# Mutating a minibinder against a Chlorovirus DUF5872 protein

The target is a DUF5872 domain-containing protein from Chlorovirus.

Target sequence: MAGYVPFPFEKAVRNTKGPERSALETRRAKTTGQAGIMRTRERLNWQRKHLDKARKTHQQSMAAAGKYFLEKRKAEQNLNAIRARISKASPAQKEAMKKSLQNAAKAAKASANAHKLWKKRVGKATEEIARVQQSIEKNTRKLNTKLAARASKPAAGTRRARK

Starting binder: MRRRRRRRGDEEDARDNRKLNKIAKALIDLIKKQDDVDEDEIEKKLEKILEKLESQKPNEDFEELKQFVQLALMAIRQEKRERRRRRRRR

Predicted structure:
Amino acid sequence: MAGYVPFPFEKAVRNTKGPERSALETRRAKTTGQAGIMRTRERLNWQRKHLDKARKTHQQSMAAAGKYFLEKRKAEQNLNAIRARISKASPAQKEAMKKSLQNAAKAAKASANAHKLWKKRVGKATEEIARVQQSIEKNTRKLNTKLAARASKPAAGTRRARK
Amino acid sequence: MRRRRRRRGDEEDARDNRKLNKIAKALIDLIKKQDDVDEDEIEKKLEKILEKLESQKPNEDFEELKQFVQLALMAIRQEKRERRRRRRRR
């Protein structure tokens, strides 16, 4: 967050009496309102960058989940094919194929685990996008309120913004 | 005898398997190229893929691809709405 600069007229407001003090207080409210607008705009810029990154993560997770969906299916088909050949094999052939069966089972398990992991990552990325979007909507409303208050006379708008 | 009749079911299963793989590869390629292709074109292609999936017999793998496409469509449509909002504020 960019640093907040104190209102430069604070000493003048404290030392001024009568009608001129009211004018200085009005100017102080406008200056403080501009700082609030700038802070909210900076936050929104950061949130939009975060949203773009979260969307890229979601896209990448979707691609990986799809990749491992296919890898899982391929590994399971290969494992089933080896099982079918072993069921018809002689005892000597079964022993010779034992390593291939172990490798196929490991590949199927690894692919299934990767698929499950990337599905979870898609879910997490989807939730993150939703959370960031909600926060952007909240800060957009806050910015619009502050802009509307700046466009009107200060006496009505600024008192609501304090709560 | 059962093996002969199972050939008819095996051929149908093989066809479904080829369709599923083809659809999944097309979906993955589309997702990977999303930044290089017009957003409206991506949405139309995803909608066509969804129609193709909805016409298939329900099974676990086809349902998973359907949900996958729906998530991708949701993401694209949300991004389009946000781009319209950004343009109006410029």
């Amino acid at each position: 967050m960019a640093g907040y600069v104190p209102f430069p007229f604070e000493k003048a407001v404290r030392n001024t009496k009568g009608p001129e003090r009211s004018a200085l207080e009005t100017r102080r409210a406008k200056t403080t309102g501009q700082a609030g607008i700038m802070r909210t705009r900076e936050r929104l810029n950061w949130q939009r960058k975060h949203l773009d990154k979260a969307r890229k993560t979601h896209q990448q997770s979707m691609a990986a989940a799809g990749k491992y969906f296919l890898e899982k299916r391929k590994a399971e088909q290969n494992l089933n094919a080896i099982r079918a050949r072993i069921s018809k094999a002689s005892p000597a052939q079964k022993e010779a194929m034992k390593k291939s069966l172990q490798n196929a089972a490991k590949a199927a398990k690894a692919s299934a685990n990767a698929h499950k992991l990337w599905k979870k990552r898609v879910g997490k990325a989807t939730e993150e996008i939703a959370r960031v979007q909600q926060s952007i909507e909240k800060n957009t409303r806050k910015l619009n309120t502050k802009l509307a208050a700046r466009a009107s006379k200060p006496a009505a708008g600024t008192r609501r913004a304090r709560k | 005898m059962r093996r002969r009749r199972r050939r008819r079911g095996d051929e149908e299963d093989a066809r479904d398997n080829r369709k599923l793989n083809k659809i999944a590869k097309a979906l993955i390629d589309l997702i990977k190229k999303q930044d290089d292709v017009d957003e409206d074109e991506i949405e139309k292609k995803l909608e066509k893929i969804l129609e193709k999936l909805e016409s298939q017999k329900p099974n676990e793998d086809f349902e998973e691809l359907k949900q996958f496409v729906q998530l991708a469509l949701m993401a694209i449509r949300q991004e389009k709405r946000e781009r319209r909002r950004r343009r109006r504020r410029r």

However plausible they seem, all structures and binding effects here are computed predictions, not measurements.

## Around target F69 and M62

The starting binder is the first reference. In its helix 3, D61 packs against target F69 and forms a salt bridge with target R73, while R89 has no steady contact. What is the predicted binding consequence of D61Y with R89S?

Result: Greatly reduced binding is predicted, with no reliable pose. Tyrosine cannot supply the negative charge that pairs with target R73, a possible cause.

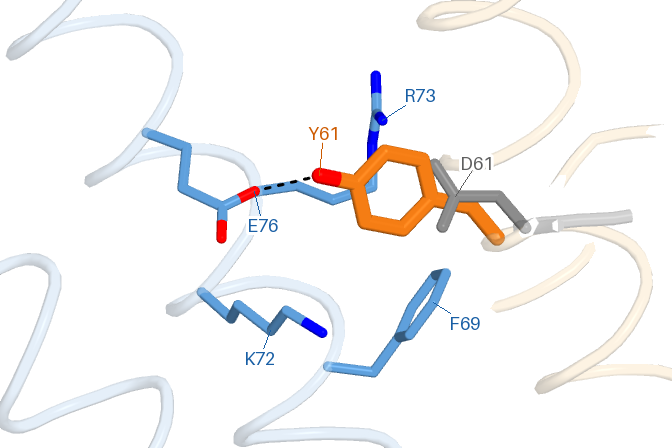
Binder D61Y near target F69 and R73, with the old side chain gray, the new one orange and target residues blue. The close-ups each come from a single predicted structure, whose polar contacts are dashed; the text counts only contacts that most of the models share.

Binder I31, in helix 1, lies against target Q59, M62 and A63. In helix 3, E64 packs on target F69, hydrogen-bonds to target H115 and pairs with target K119, and E82 pairs with target R55. True or false: I31T, E64K and E82I together change predicted binding very little.

Result: False; predicted binding deteriorates sharply, and no convincing complex emerges. Losing two salt bridges and some nonpolar surface probably hurts, as may placing lysine beside target K119.

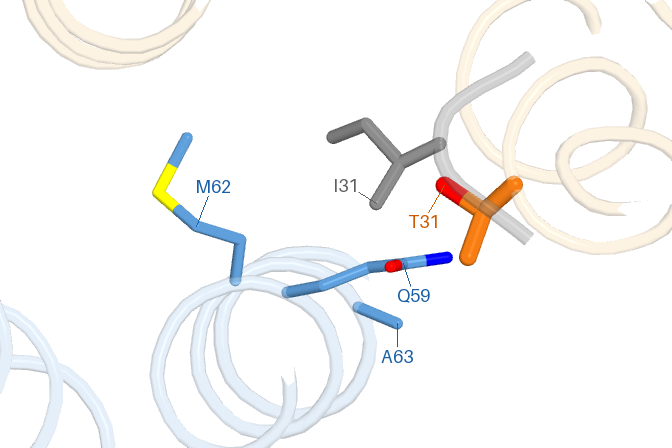
Binder I31T, laid onto the earlier design's pose, by target Q59, M62 and A63.

Binder N21, in helix 1, hydrogen-bonds to target R73, and L71, in helix 3, rests on target M62. Could N21L with L71M boost predicted affinity?

Result: No, it likely reduces binding greatly. The model finds no dependable placement. Leucine's side chain cannot hydrogen-bond to arginine, which may matter, though the methionine could share the blame.

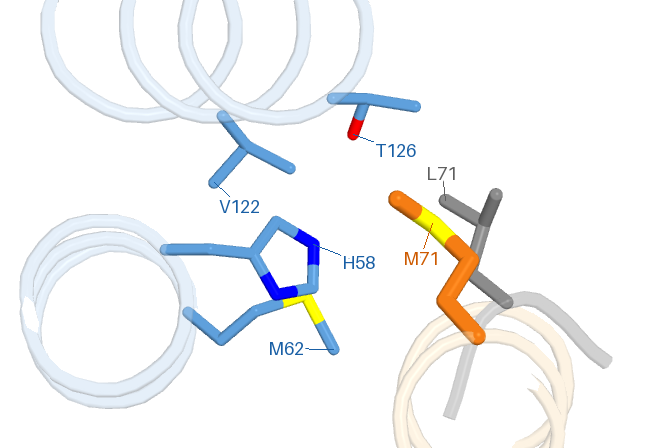
Binder L71M near target H58, M62 and V122.

Besides D61 at target F69 and R73, the binder has A75 grazing target H58 and E79 lying on target R55. Summarise the predicted effect of D61M, A75T and E79W.

Result: Much weaker binding is expected, and the pose is uncertain. Removing two acids that face arginines plausibly makes this basic surface a poorer match.

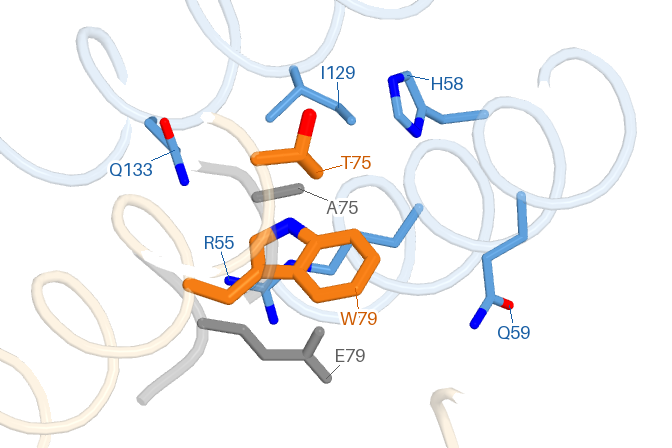
Binder E79W and A75T near target R55, H58 and Q59.

Binder F68 covers target M62, A65 and G66, with L71 also on M62 and D61 paired with target R73. True or false: D61E, F68S and L71G leave predicted binding much as it is.

Result: False; modelled binding falls steeply, with no trustworthy pose. Position 61 keeps its charge, so suspicion falls on the loss of two large hydrophobic side chains. Glycine may also loosen helix 3.

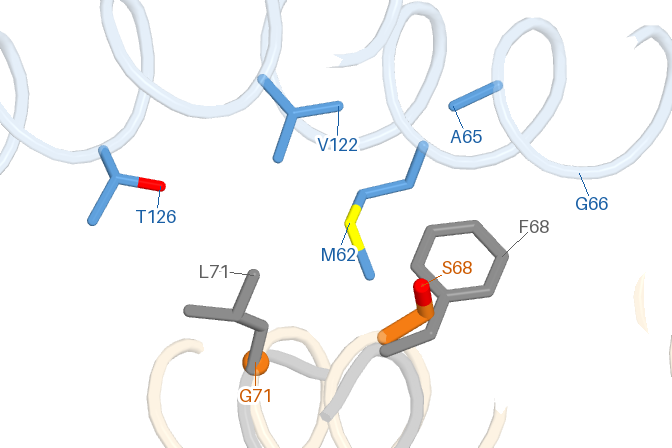
Binder F68S and L71G, laid onto the earlier design's pose, by target M62, A65 and G66.

## Target R73, F69 and the polar rim

In binder helix 1, N21 hydrogen-bonds to target R73, while L27 makes no lasting contact. Could N21D with L27F strengthen predicted binding?

Result: Yes, it likely boosts binding. Binder D21 forms a salt bridge with target R73 and packs against target L70, and the larger F27 reaches target M62. Either the added charge pairing or the added hydrophobic contact could explain the gain. This mutant becomes the reference.

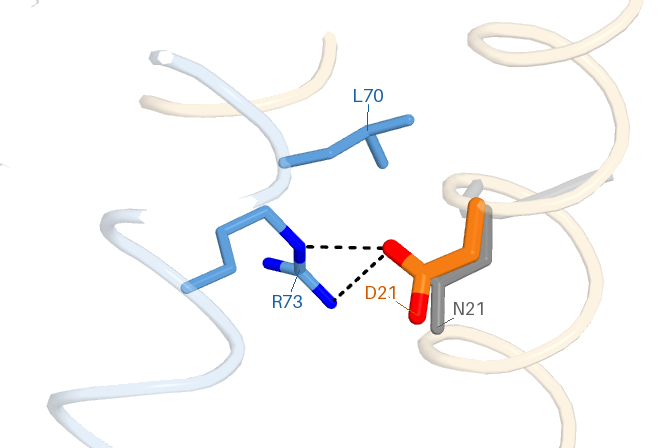
Binder N21D beside target L70 and R73.

Binder E64 engages target F69, H115 and K119, its neighbour L65 packs on target F69, and E82 pairs with target R55. What do E64P, L65F and E82T do to predicted binding?

Result: Computed binding is far weaker, and no pose is credible. Two salt-bridging acids disappear, and proline may distort helix 3 just where it meets the target.

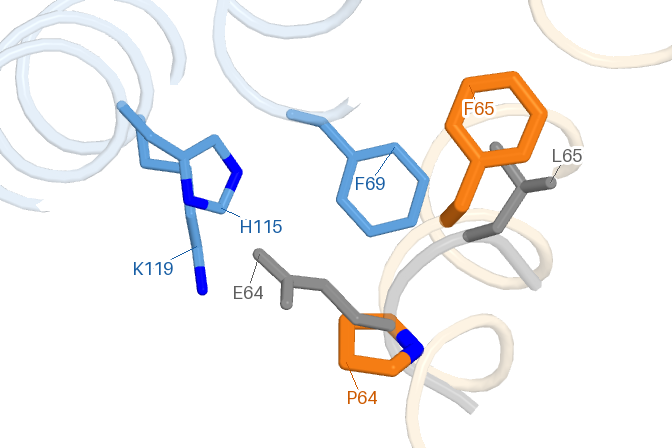
Binder E64P and L65F near target F69, H115 and K119.

Binder A24 sits against target F69 and L70. D35, in helix 1, pairs with target K56, and E82 with target R55. True or false: A24G, D35N and E82D change predicted binding very little.

Result: True; predicted binding is about the same, and the reference stays. Binder G24 only brushes target L70, N35 hydrogen-bonds to target Q59, and D82 keeps the salt bridge. Binder D21 loses its contacts with target L70 and R73, but N17 gains a hydrogen bond to target Q77 and I28 reaches target K67. The gains may offset the losses.

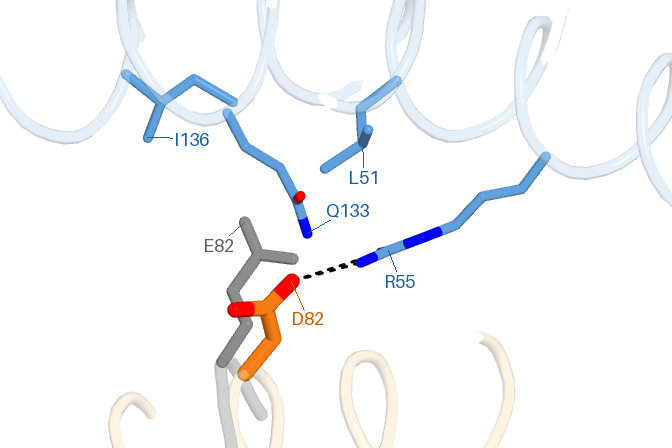
Binder E82D near target L51, R55 and Q133.

Binder D35 forms a salt bridge with target K56, and E79 both packs and pairs with target R55. Could D35L with E79L raise predicted affinity?

Result: No, binding likely stays level, so neither is kept. Binder L35 packs on target K56 and Q59, and L79 on target R55. The long carbon stems of lysine and arginine can accommodate leucine, perhaps compensating for the lost charges. Binder N17 and K32 gain backbone hydrogen bonds to target R73 and Q59 respectively, while R85 releases target E137 and R86 stops packing on target R48.

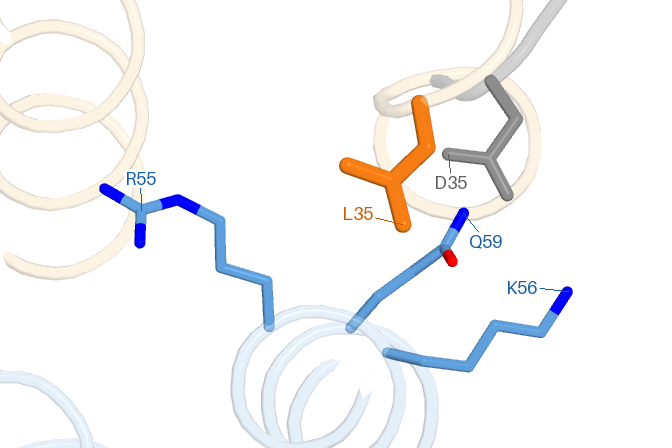
Binder D35L near target R55, K56 and Q59.

## Helix 3 at target H115 and K119

Binder E64 contacts target F69, H115 and K119, and in the current reference F68 lies against target M62, A65 and K119. Summarise the predicted consequence of E64M with F68V.

Result: Binding is predicted to drop greatly, leaving no well-defined complex. Methionine cannot replace the salt bridge, and valine may be too short to span phenylalanine's patch.

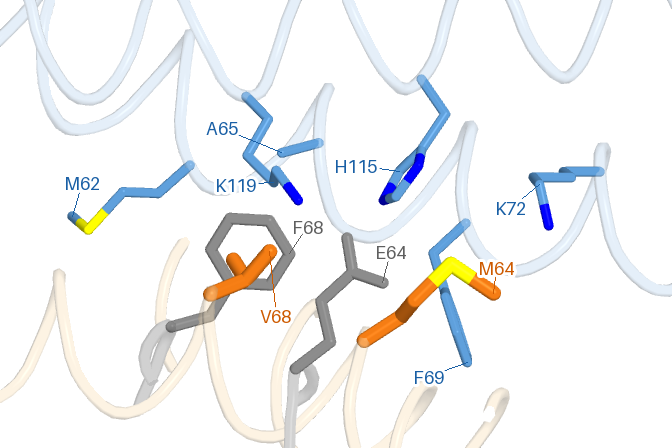
Binder E64M and F68V near target M62, A65, F69, H115 and K119.

Binder E64 pairs with target K119 and R85 with target E137, while R86 presses against the like-charged target R48. True or false: E64K, R85S and R86V barely alter predicted binding.

Result: False; expected binding deteriorates badly, and the binder cannot be placed reliably. Any relief of repulsion at position 86 seems outweighed, perhaps by the charge reversal at 64.

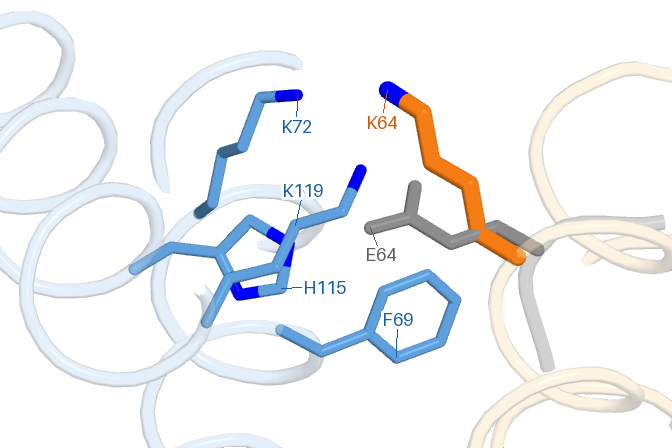
Binder E64K near target F69, K72, H115 and K119.

## The target face from G66 to R73

Binder K25, in helix 1, just grazes target L70, and L65 packs on target F69. Could K25V with L65W improve predicted binding?

Result: No, it likely weakens binding a great deal. Binder V25 still only grazes target L70, and W65 contacts target G66 and F69. However, binder L20, A24 and I28 lose their packing on target R73, F69 and L70 respectively. The bulky tryptophan may be wedging helix 1 away.

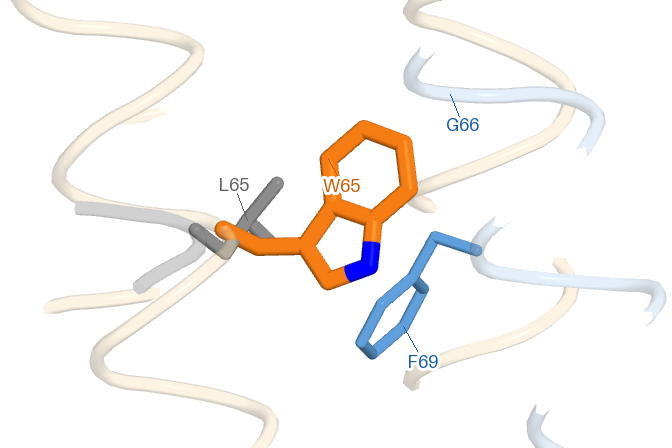
Binder L65W beside target G66 and F69.

Near binder K25 and its light touch on target L70, I28 lies across target G66 and L70. What is the predicted effect of K25E with I28S?

Result: Much reduced binding is predicted. Binder E25 remains marginal. S28 keeps contact with target G66 and hydrogen-bonds to the backbone of target A63, but no longer packs on L70. That polar bond is probably a poor trade for isoleucine's hydrophobic cover.

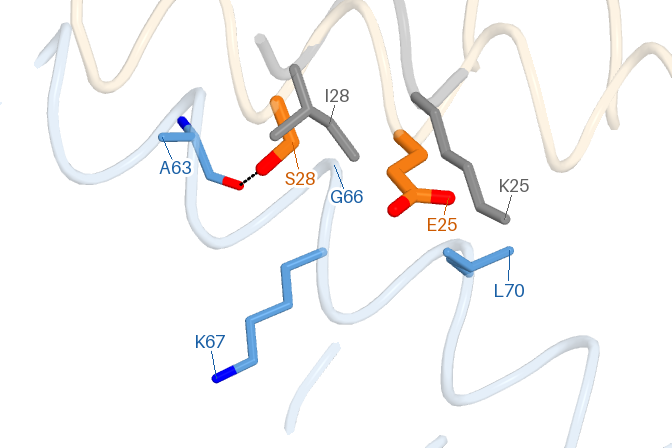
Binder I28S and K25E near target A63, G66, K67 and L70.

Binder D61 and L65 both pack on target F69, D61 also pairs with target R73, and R86 abuts target R48. True or false: D61F, L65I and R86H have little effect on predicted binding.

Result: False; modelled binding worsens markedly. Binder F61 packs on target F69 and R73 without a salt bridge, and H86 hydrogen-bonds to target R48. Binder I65 hardly reaches target F69, and A24 loses it. The missing charge and disturbed fit around that ring are plausible causes.

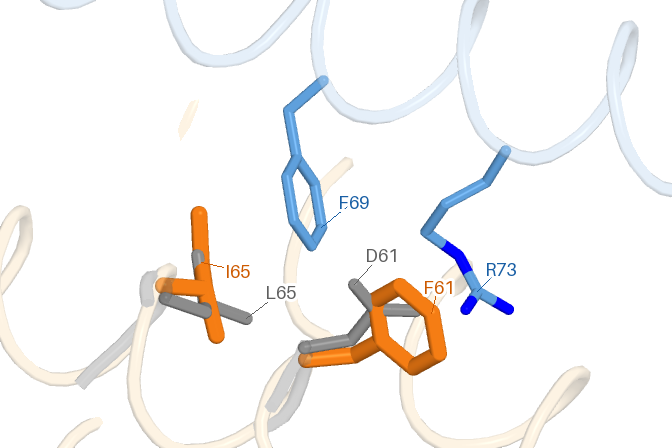
Binder D61F and L65I beside target F69 and R73.

## Target M62 and its surroundings

Binder E51, in helix 2, has no steady target contact, and L71 now only skims target H58, M62 and V122. Could E51A with L71I boost predicted affinity?

Result: No, binding likely stays about level, and the reference is retained. Binder A51 makes no steady contact either, while I71 packs on target M62. Exchanging similar hydrophobic residues at this edge apparently matters little.

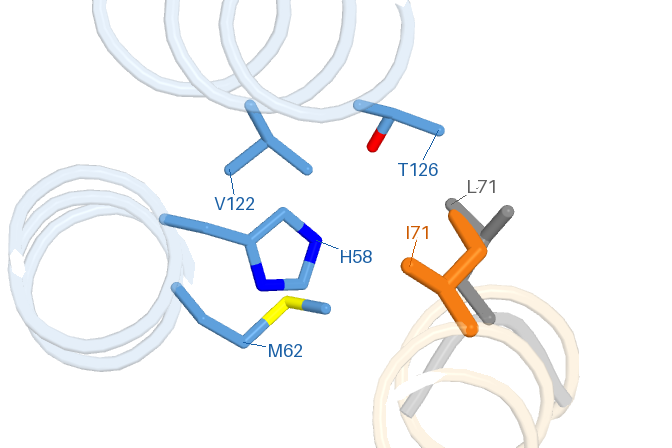
Binder L71I near target H58, M62 and V122.

Binder E64 pairs with target K119, E79 pairs with target R55, and R86 leans on target R48. Summarise the predicted consequence of E64R, E79T and R86H.

Result: Far weaker binding is computed, with no secure pose. Since an earlier mutant tolerates losing the acid at 79, repulsion between binder R64 and target K119 is a likelier cause, though it is not tested alone.

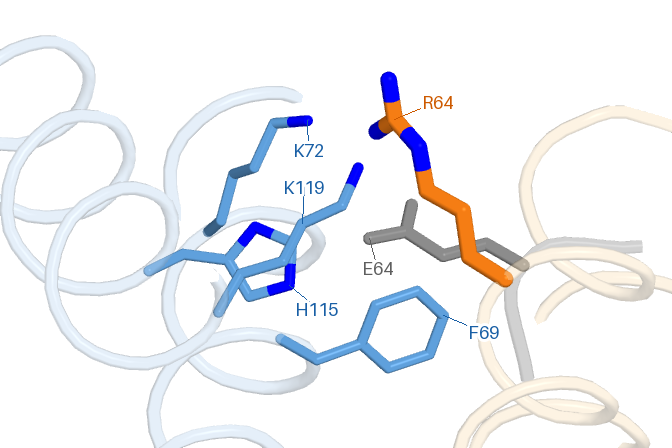
Binder E64R near target F69, K72, H115 and K119.

Binder L20, in helix 1, packs on target F69 and R73, the loop residue P58 has no steady contact, and F68 touches target M62, A65 and K119. True or false: L20I, P58W and F68M change predicted binding very little.

Result: False; predicted binding improves, and this mutant becomes the reference. Binder I20 keeps the same partners, and contacts reveal no role for W58. Binder M68 packs on target M62, A65, F69 and H115, and A72 now reaches target M62. Flexible methionine may fit this patch better than a rigid ring, but the credit cannot be divided among the mutations.

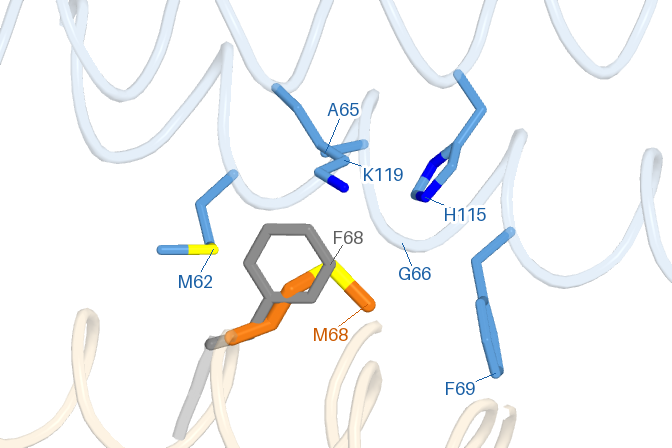
Binder F68M among target M62, A65, F69 and H115.

## The whole interface

The best design overall carries L20I, N21D, L27F, P58W and F68M. It is predicted to bind better than the starting binder, with a confidently modelled interface.

Final binder: MRRRRRRRGDEEDARDNRKIDKIAKAFIDLIKKQDDVDEDEIEKKLEKILEKLESQKWNEDFEELKQMVQLALMAIRQEKRERRRRRRRR

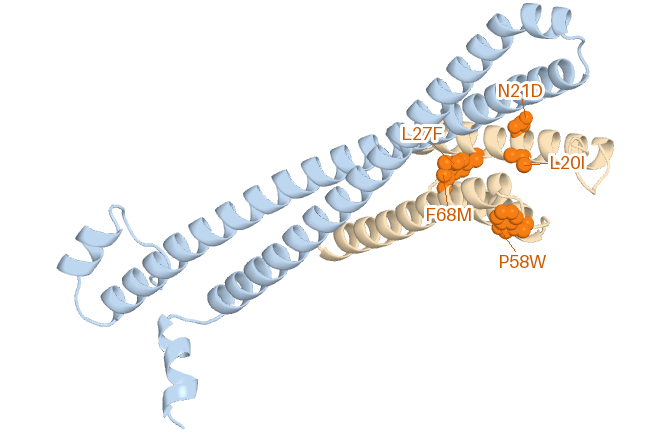
The final complex, with the target pale blue, the binder pale orange and side chains that differ from the start as orange spheres.

The predictions favor hydrophobic cover from binder helices 1 and 3 over the target strip of M62, A63, A65, G66, F69 and L70. On the binder, that means aliphatic residues at 20, 28 and 31, phenylalanine at 27, leucine at 65, and methionine or phenylalanine at 68.

They also favor binder acids along the strip's basic border: aspartate at 21 and 61 for target R73, and glutamate at 64 for target H115 and K119. Every mutant replacing D61 or E64 fares far worse, though always alongside other mutations. The outlying salt bridges from binder positions 35, 79 and 85 appear more dispensable.

The modelled outcomes argue against positive charge or proline at binder position 64, bulky rings at 61 or 65, and small side chains at 28 or 68.